# Fitting a minibinder to a Bacteroidia response regulator

How does a small helical protein grip a surface that mixes hydrophobic side chains with hydroxyls, charges and exposed backbone? Burying hydrocarbon is favorable, but polar groups stripped of water need new partners. The target posing this problem is a DNA-binding response regulator from Bacteroidia. All structures and binding effects here are computed, not measured, and may be mistaken.

Target sequence: MARSTILIAENSCIIRKGLRSILQNLENSEVIQLIDDKEDVCKIVTKSKPDILIINPNMLPGDCLDVKKELFATNKLSLVLISDKKNIEKELKADAYINYSDGQNAILDKLQEILNKKNKSVHADKSSETISSREKNILKHIALGLTNKEIADQLFISIHTVVTHRKNITQKLGIKSVSGLTVYAILHNLISMDEVK

Starting binder: SRRLLERFKRQAYREPAGAVLRGRFYLLYFARTDEELFREAAEWLAAFSREQAEYGRGLSRRQRREFRQMARVAQHLLRQLEAEEAAAQ

The two are predicted to dock like this:
Amino acid sequence: MARSTILIAENSCIIRKGLRSILQNLENSEVIQLIDDKEDVCKIVTKSKPDILIINPNMLPGDCLDVKKELFATNKLSLVLISDKKNIEKELKADAYINYSDGQNAILDKLQEILNKKNKSVHADKSSETISSREKNILKHIALGLTNKEIADQLFISIHTVVTHRKNITQKLGIKSVSGLTVYAILHNLISMDEVK
Amino acid sequence: SRRLLERFKRQAYREPAGAVLRGRFYLLYFARTDEELFREAAEWLAAFSREQAEYGRGLSRRQRREFRQMARVAQHLLRQLEAEEAAAQ
Repeated sequence: MARSTILIAENSCIIRKGLRSILQNLENSEVIQLIDDKEDVCKIVTKSKPDILIINPNMLPGDCLDVKKELFATNKLSLVLISDKKNIEKELKADAYINYSDGQNAILDKLQEILNKKNKSVHADKSSETISSREKNILKHIALGLTNKEIADQLFISIHTVVTHRKNITQKLGIKSVSGLTVYAILHNLISMDEVK
Repeated sequence: SRRLLERFKRQAYREPAGAVLRGRFYLLYFARTDEELFREAAEWLAAFSREQAEYGRGLSRRQRREFRQMARVAQHLLRQLEAEEAAAQ
């Protein structure tokens, strides 16, 4: 029985605790983390890959119209905005909208609808978008600037095998350039900015 | 897409403290969608980051270090693009 994972990002301690308490009544789900610092949001979402992100828009960077594409580069994440602002749906695209004034049942109904939609779309796409541990290791060396020959020598594999892994990484990530792969590696903590010359 | 790059630039001036993190996300997005905009974003970010590291007001020592790192990373990305273009010749 796979449980849907939920992240909550909200500055207000009272709102975070209240929302977590309400969500204890949500079936087949688990709140895996609470985030109170907007500088942590992108890192934590990328690392934990939750099914649902409930976030106050004031914790999002910039003026984004399509948060899932512009910030997280994914359509698998269900985005739920929580705020006290009126008409936020006219300003920012999301899968659901919770107002601070919503009652417990309204909040649960909105989230249950999201969970029901996710179950229906499970049959639509099962593409393997996660890269393997071997592919991550190769990607790290690519980002550090090693040639295919240098990677092959360090990992004790053939150059042909390196080329095959690079092709698979490019295909899985939708990134064709070495420079794009470098940005991906930094953003996903496979290397640090300090390791880049 | 060019609209997204201009939005990023405006936001970077309004809130410099978050520009390094936002810049990395925009670079990743353009790496998947538009290589010319990726190059433009990297060039702009290199210049903007150097400016903030040397002359930015109200930045902590950590923030200045992050801008120096971002400038170095952006230049590295540009060198990788140049090398790939040269190899395609």

Each variant is made from, and compared with, the baseline, the best design so far. Substitutions always refer to the binder.

## Along helix 4

Is binding predicted to improve with L77V, which shortens a leucine resting on target S179, T182 and V183? No, it is worse. Valine reaches only S179, suggesting poorer coverage of this patch.

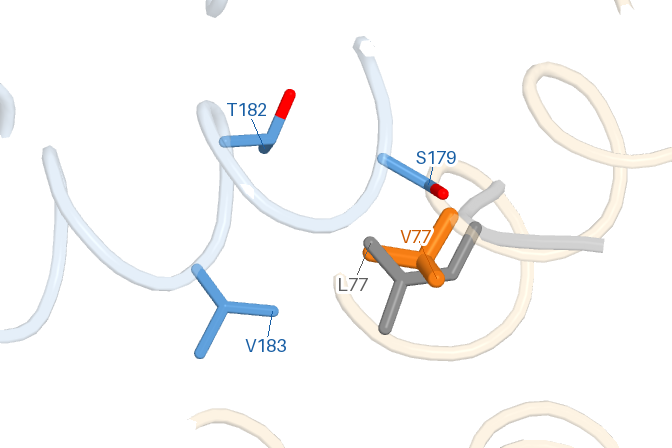
L77V, with the old side chain gray, the new one orange and target S179, T182 and V183 blue. Dashes in these pictures mark polar contacts in a single prediction; a bond that most other predictions lack is treated as absent in the text.

Binder Q69 touches target M193 and hydrogen-bonds to D194. Is Q69L enhancing, neutral or detrimental for predicted affinity? Enhancing, and it enters the baseline. Leucine lies against both residues, while binder R72 gains bonds to the target backbone and binder R24 meets target I186. These gains may outweigh the lost bond.

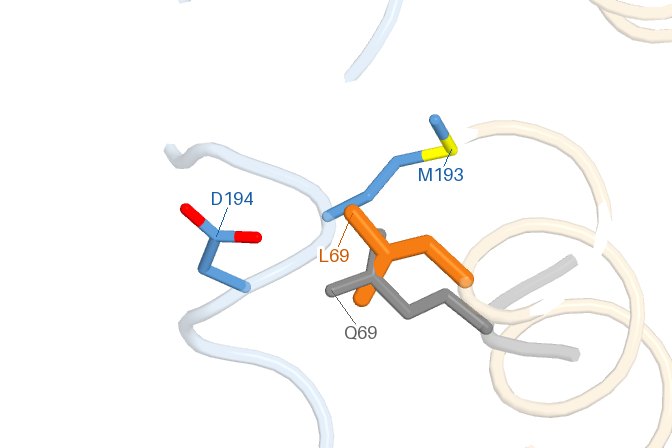
Q69L beside target M193 and D194.

## The face formed by helices 2 and 4

Binder L28 sits against target I175, Y184 and L187. Binder R32 forms a salt bridge with target E70, bonds to the L173 backbone and touches I175. Is L28N+R32L modelled as better, worse or tied? Worse. N28 keeps only L187, and L32 only I175. Lost packing, lost polar bonds or both could be responsible.

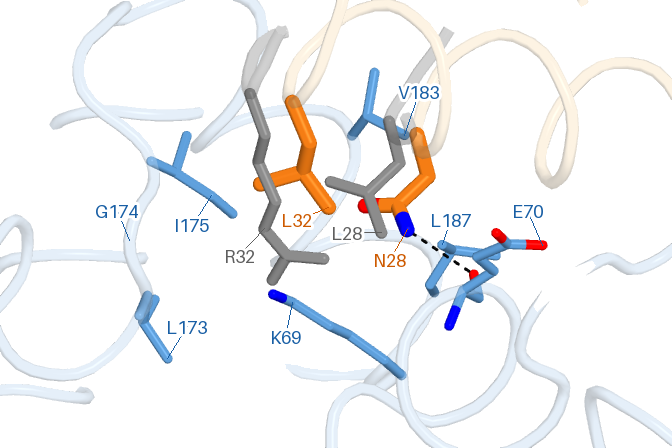
L28N+R32L near target E70, L173, I175 and L187.

Binder R22 touches target P61 near the like-charged K38, while binder E84 meets target S177 and V178, bonding to the latter's backbone. Does R22Y+E84N hold on more tightly? Seemingly not; its predicted grip loosens. Tyrosine finds target C42, but N84 has no lasting partner, a possible cost that this pair cannot isolate.

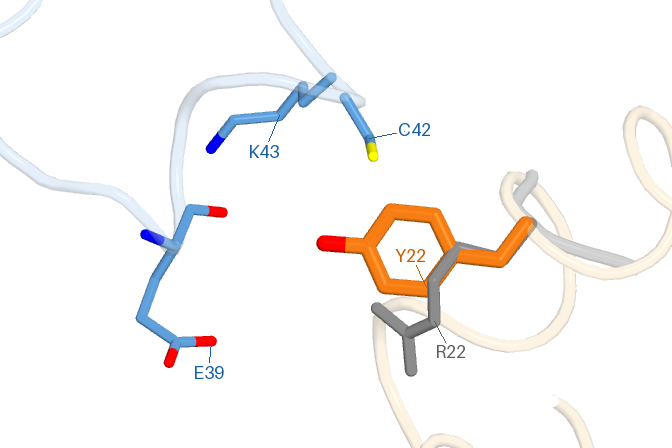
R22Y near target E39, C42 and K43, with the old binder overlaid on the new pose.

Binder L77 still covers target S179, T182 and V183. Does L77V improve computed binding with Q69L present? No, it is worse. Valine retains only T182, and new contacts elsewhere apparently fail to compensate.

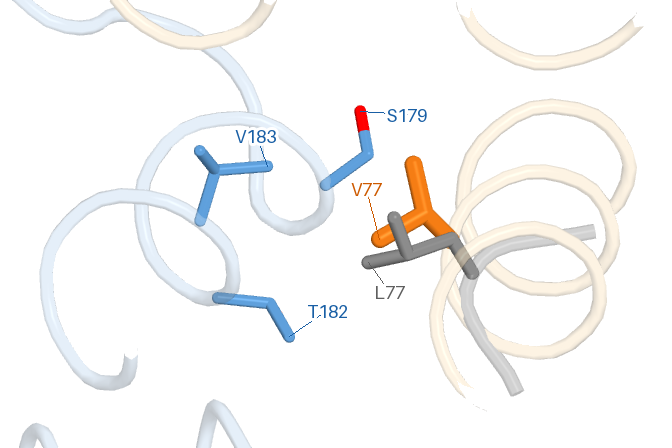
L77V beside target S179, T182 and V183.

Binder L28 lies on target I175, Y184 and L187, and binder R79 bonds to the backbone of target K197. What is the predicted effect of L28S+R79Q? Detrimental. Serine merely grazes target V183 and L187, and glutamine makes no persistent contact. This fits a need for hydrophobic bulk at 28, though either substitution could contribute.

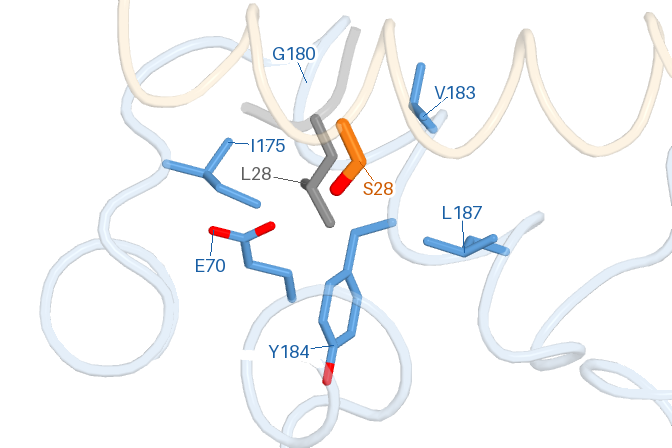
L28S among target I175, V183, Y184 and L187.

Binder H76 bonds to the backbone of target A143 and leans on V196. Is H76R computed to be better, worse or tied? Tied, so H76 stays. Arginine preserves both interactions, which probably explains the tie.

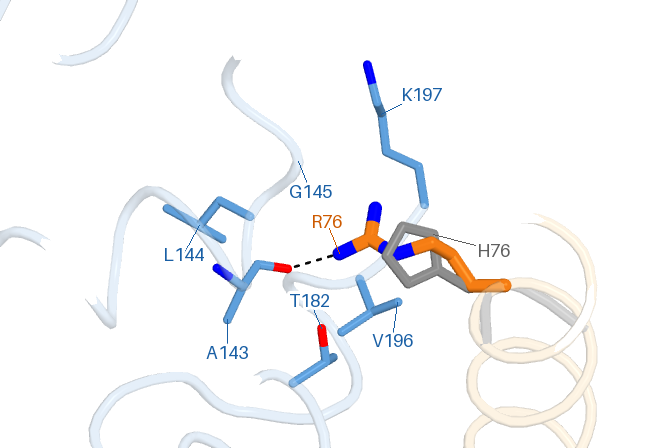
H76R near target A143 and V196, with the old binder overlaid on the new pose.

Does R22K+L81R, replacing residues that touch target P61 and S179 respectively, tighten the modelled grip? Seemingly not; it stays similar, and the baseline stands. Lysine keeps P61, while R81 has no stable contact. Leucine 81 may contribute little, unless the two effects cancel.

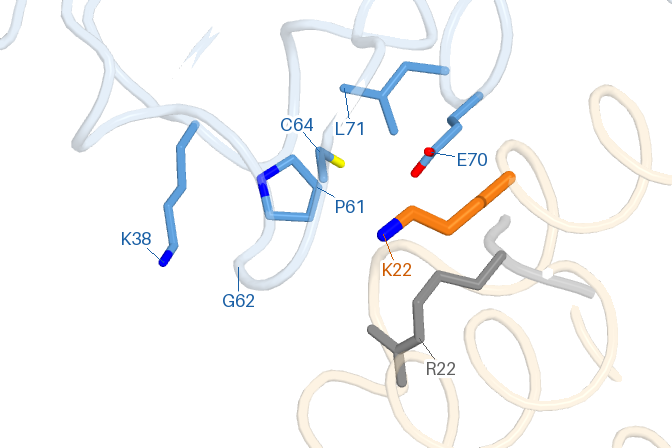
R22K near target K38 and P61.

Binder R32 engages target E70, L173 and I175. Is binding expected to improve with R32S alone? No, it is worse. Serine only brushes target G174, suggesting that arginine's reach and polar tip matter.

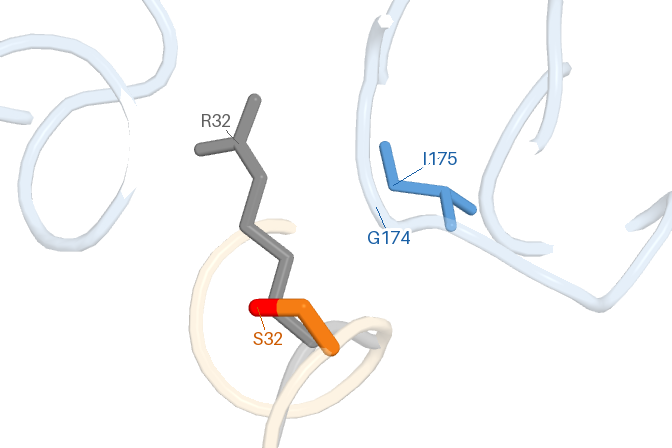
R32S near target G174 and I175, with the old binder overlaid on the new pose.

Binder Q80 rests on target V178 and S179 and hydrogen-bonds to T182. How does R32Y+Q80E, which also replaces that same arginine, affect predicted affinity? It is strongly detrimental. No reliable bound arrangement emerges, so contacts cannot explain the result. Removing a positive charge and burying a negative one are both plausible costs.

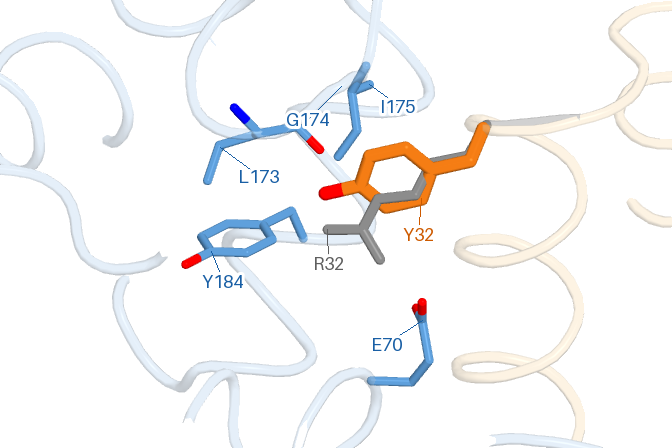
R32Y overlaid on the earlier design's pose, near target E70, L173 and I175.

Is R79Y+Q80S predicted to be better, worse or tied, given that the original residues bond to target K197 and T182? Worse. Tyrosine finds no regular partner, serine scarcely reaches target V178 and S179, and binder H76 loses its bond to target A143. The missing hydrogen bonds may together explain the decline.

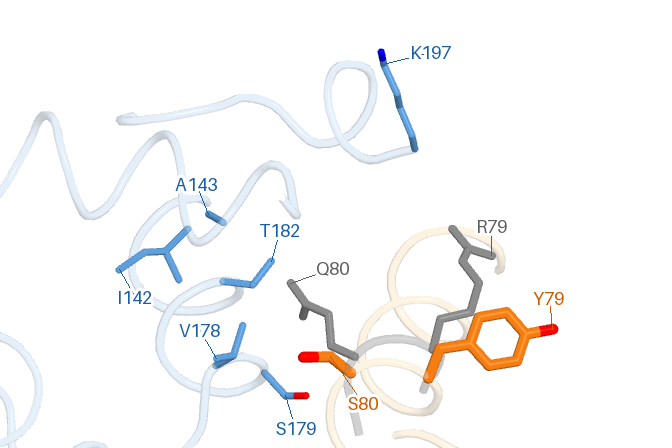
R79Y+Q80S near target V178, S179, T182 and K197.

Binder R65 forms a salt bridge with target D194, and binder L77 covers target S179, T182 and V183. Does R65M+L77K hold on more tightly? Seemingly not; its predicted grip loosens greatly, and its placement is uncertain. Burying lysine's charge could be costly, as could removing the salt bridge.

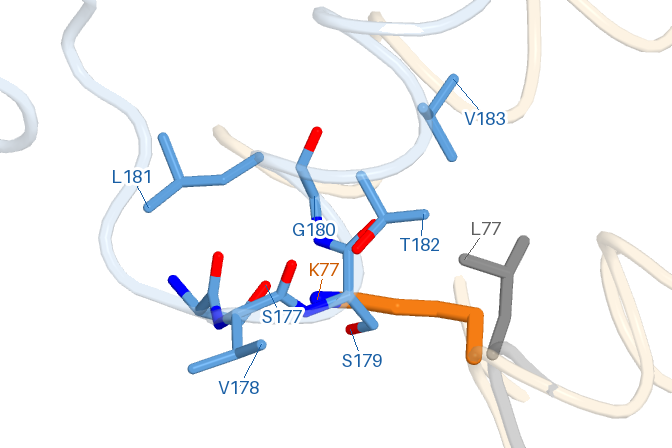
L77K overlaid on the earlier design's pose, near target S179, T182 and V183.

## Around target L187 and M193

Binder L69 lies against target M193 and D194. Does L69F improve modelled binding? No, it is worse. Phenylalanine keeps both neighbors, but binder R72 loses its bond to the D194 backbone, perhaps because the ring shifts the local fit.

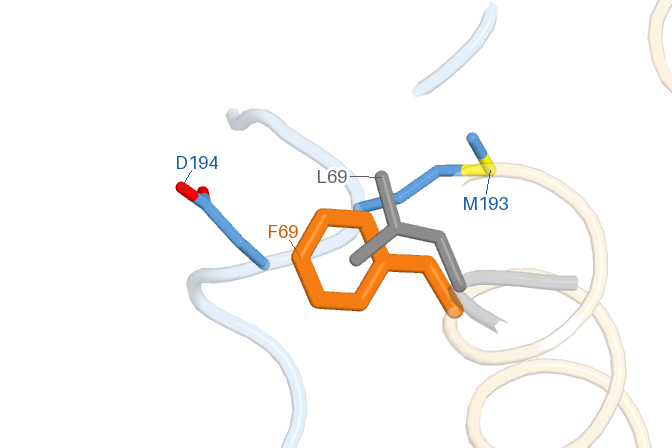
L69F beside target M193 and D194.

Binder L21 only skims target K38, E39 and L187. Is L21Q enhancing, neutral or detrimental for computed affinity? Enhancing, and it is carried forward. Glutamine makes just glancing contact with target E39 and C42, which does not explain the gain. A polar group may simply suit a poorly buried position.

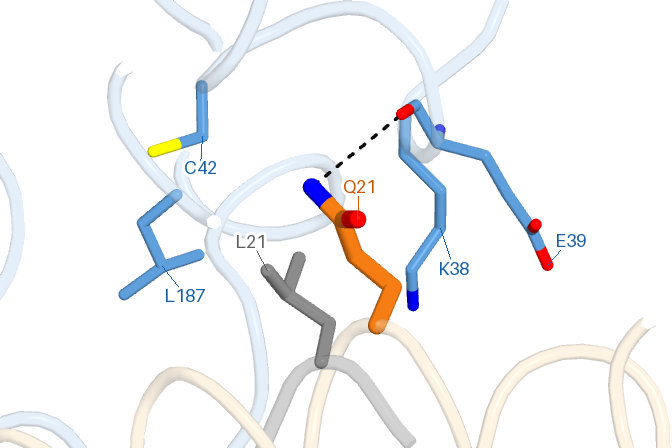
L21Q near target K38, E39, C42 and L187.

Is L69M, replacing the leucine on target M193 and D194, predicted to be better, worse or tied? Worse. Methionine touches the same pair, leaving the cause unclear. Leucine's compact, branched shape may fit better than a flexible chain or a ring.

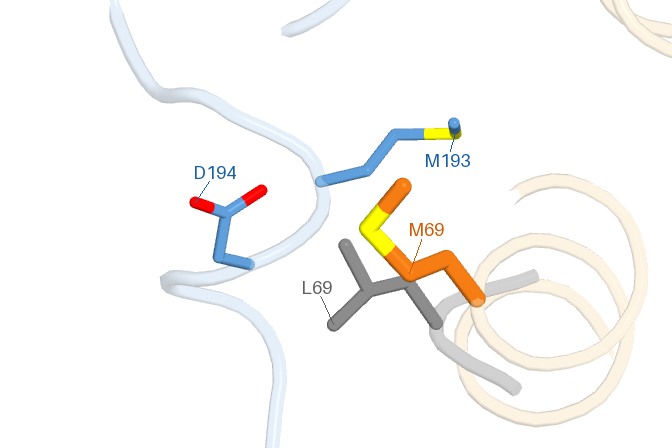
L69M beside target M193 and D194.

Binder R24 rests on target I186 and L187. Does R24L hold on more tightly in the prediction? Seemingly yes, and it joins the baseline. Leucine covers the same hydrophobic pair, probably without the cost of drawing a charge out of water.

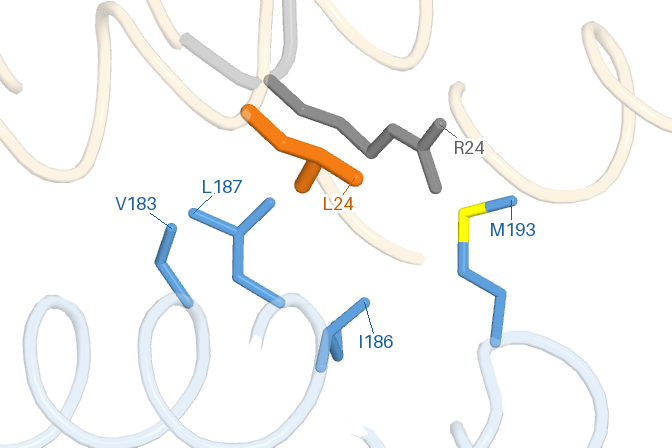
R24L near target V183, I186, L187 and M193.

## Around target T182

Binder L77 again spans target S179, T182 and V183. Does L77V improve predicted binding on this baseline? No, it is about the same, and leucine stays. Valine keeps only T182, as it does in an earlier unfavorable variant, so its contacts do not explain the difference. The intervening substitutions may cushion the loss.

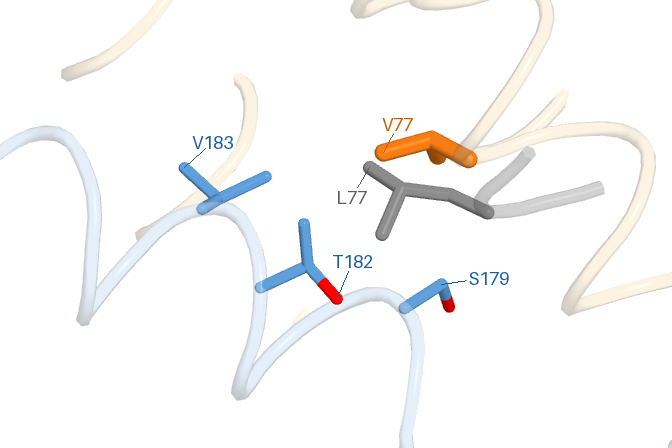
L77V against target S179, T182 and V183.

Binder Q11, on helix 1, has no lasting target contact, while binder H76 engages target V196 and the A143 backbone. What is the computed effect of Q11R+H76Y on affinity? Enhancing, and both are kept. R11 remains unengaged, whereas tyrosine bonds to the backbone of target A143, L144 and G145 and lies against T182 and V196. That suggests a role for its ring and hydroxyl, but neither substitution is tested alone.

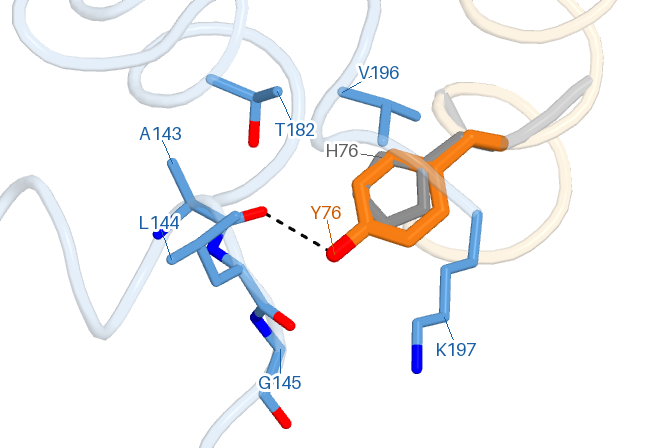
H76Y near target A143, L144, G145, T182 and V196, with the old binder overlaid on the new pose.

## The whole interface

The best design carries Q11R+L21Q+R24L+Q69L+H76Y. It is predicted to bind far better than the start, with a confidently modelled interface.

Final binder: SRRLLERFKRRAYREPAGAVQRGLFYLLYFARTDEELFREAAEWLAAFSREQAEYGRGLSRRQRREFRLMARVAQYLLRQLEAEEAAAQ

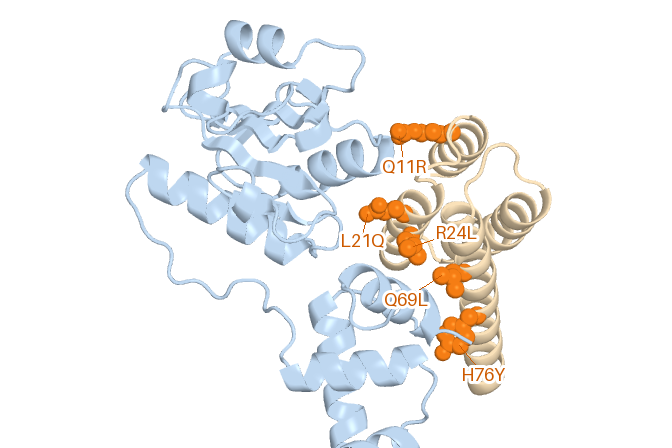
The final complex, with the target pale blue, the binder pale orange and substituted side chains as orange spheres.

The predictions favor a hydrophobic core, with binder leucines at 24, 28, 69 and 77 covering target I175, V183, Y184, I186, L187 and M193. Binder F25, F38 and V73 add packing, though they are untested, and evidence for L28 comes only from paired substitutions.

Around that core, they favor side chains long enough to reach polar partners. In the final model, binder R32 bonds to the backbone of target S101, D102 and L173. Paired variants also support tyrosine at 76, arginine at 65 and 79, glutamine at 80 and glutamate at 84. The lightly engaged position 21 does better with glutamine than leucine.

The predictions argue against shortening R32, placing phenylalanine or methionine at 69 and, less directly, putting small polar residues at 28. Valine at 77 is at best tolerated, and charge is best avoided at 24 and probably 77, where the binder meets the target's hydrophobic surface.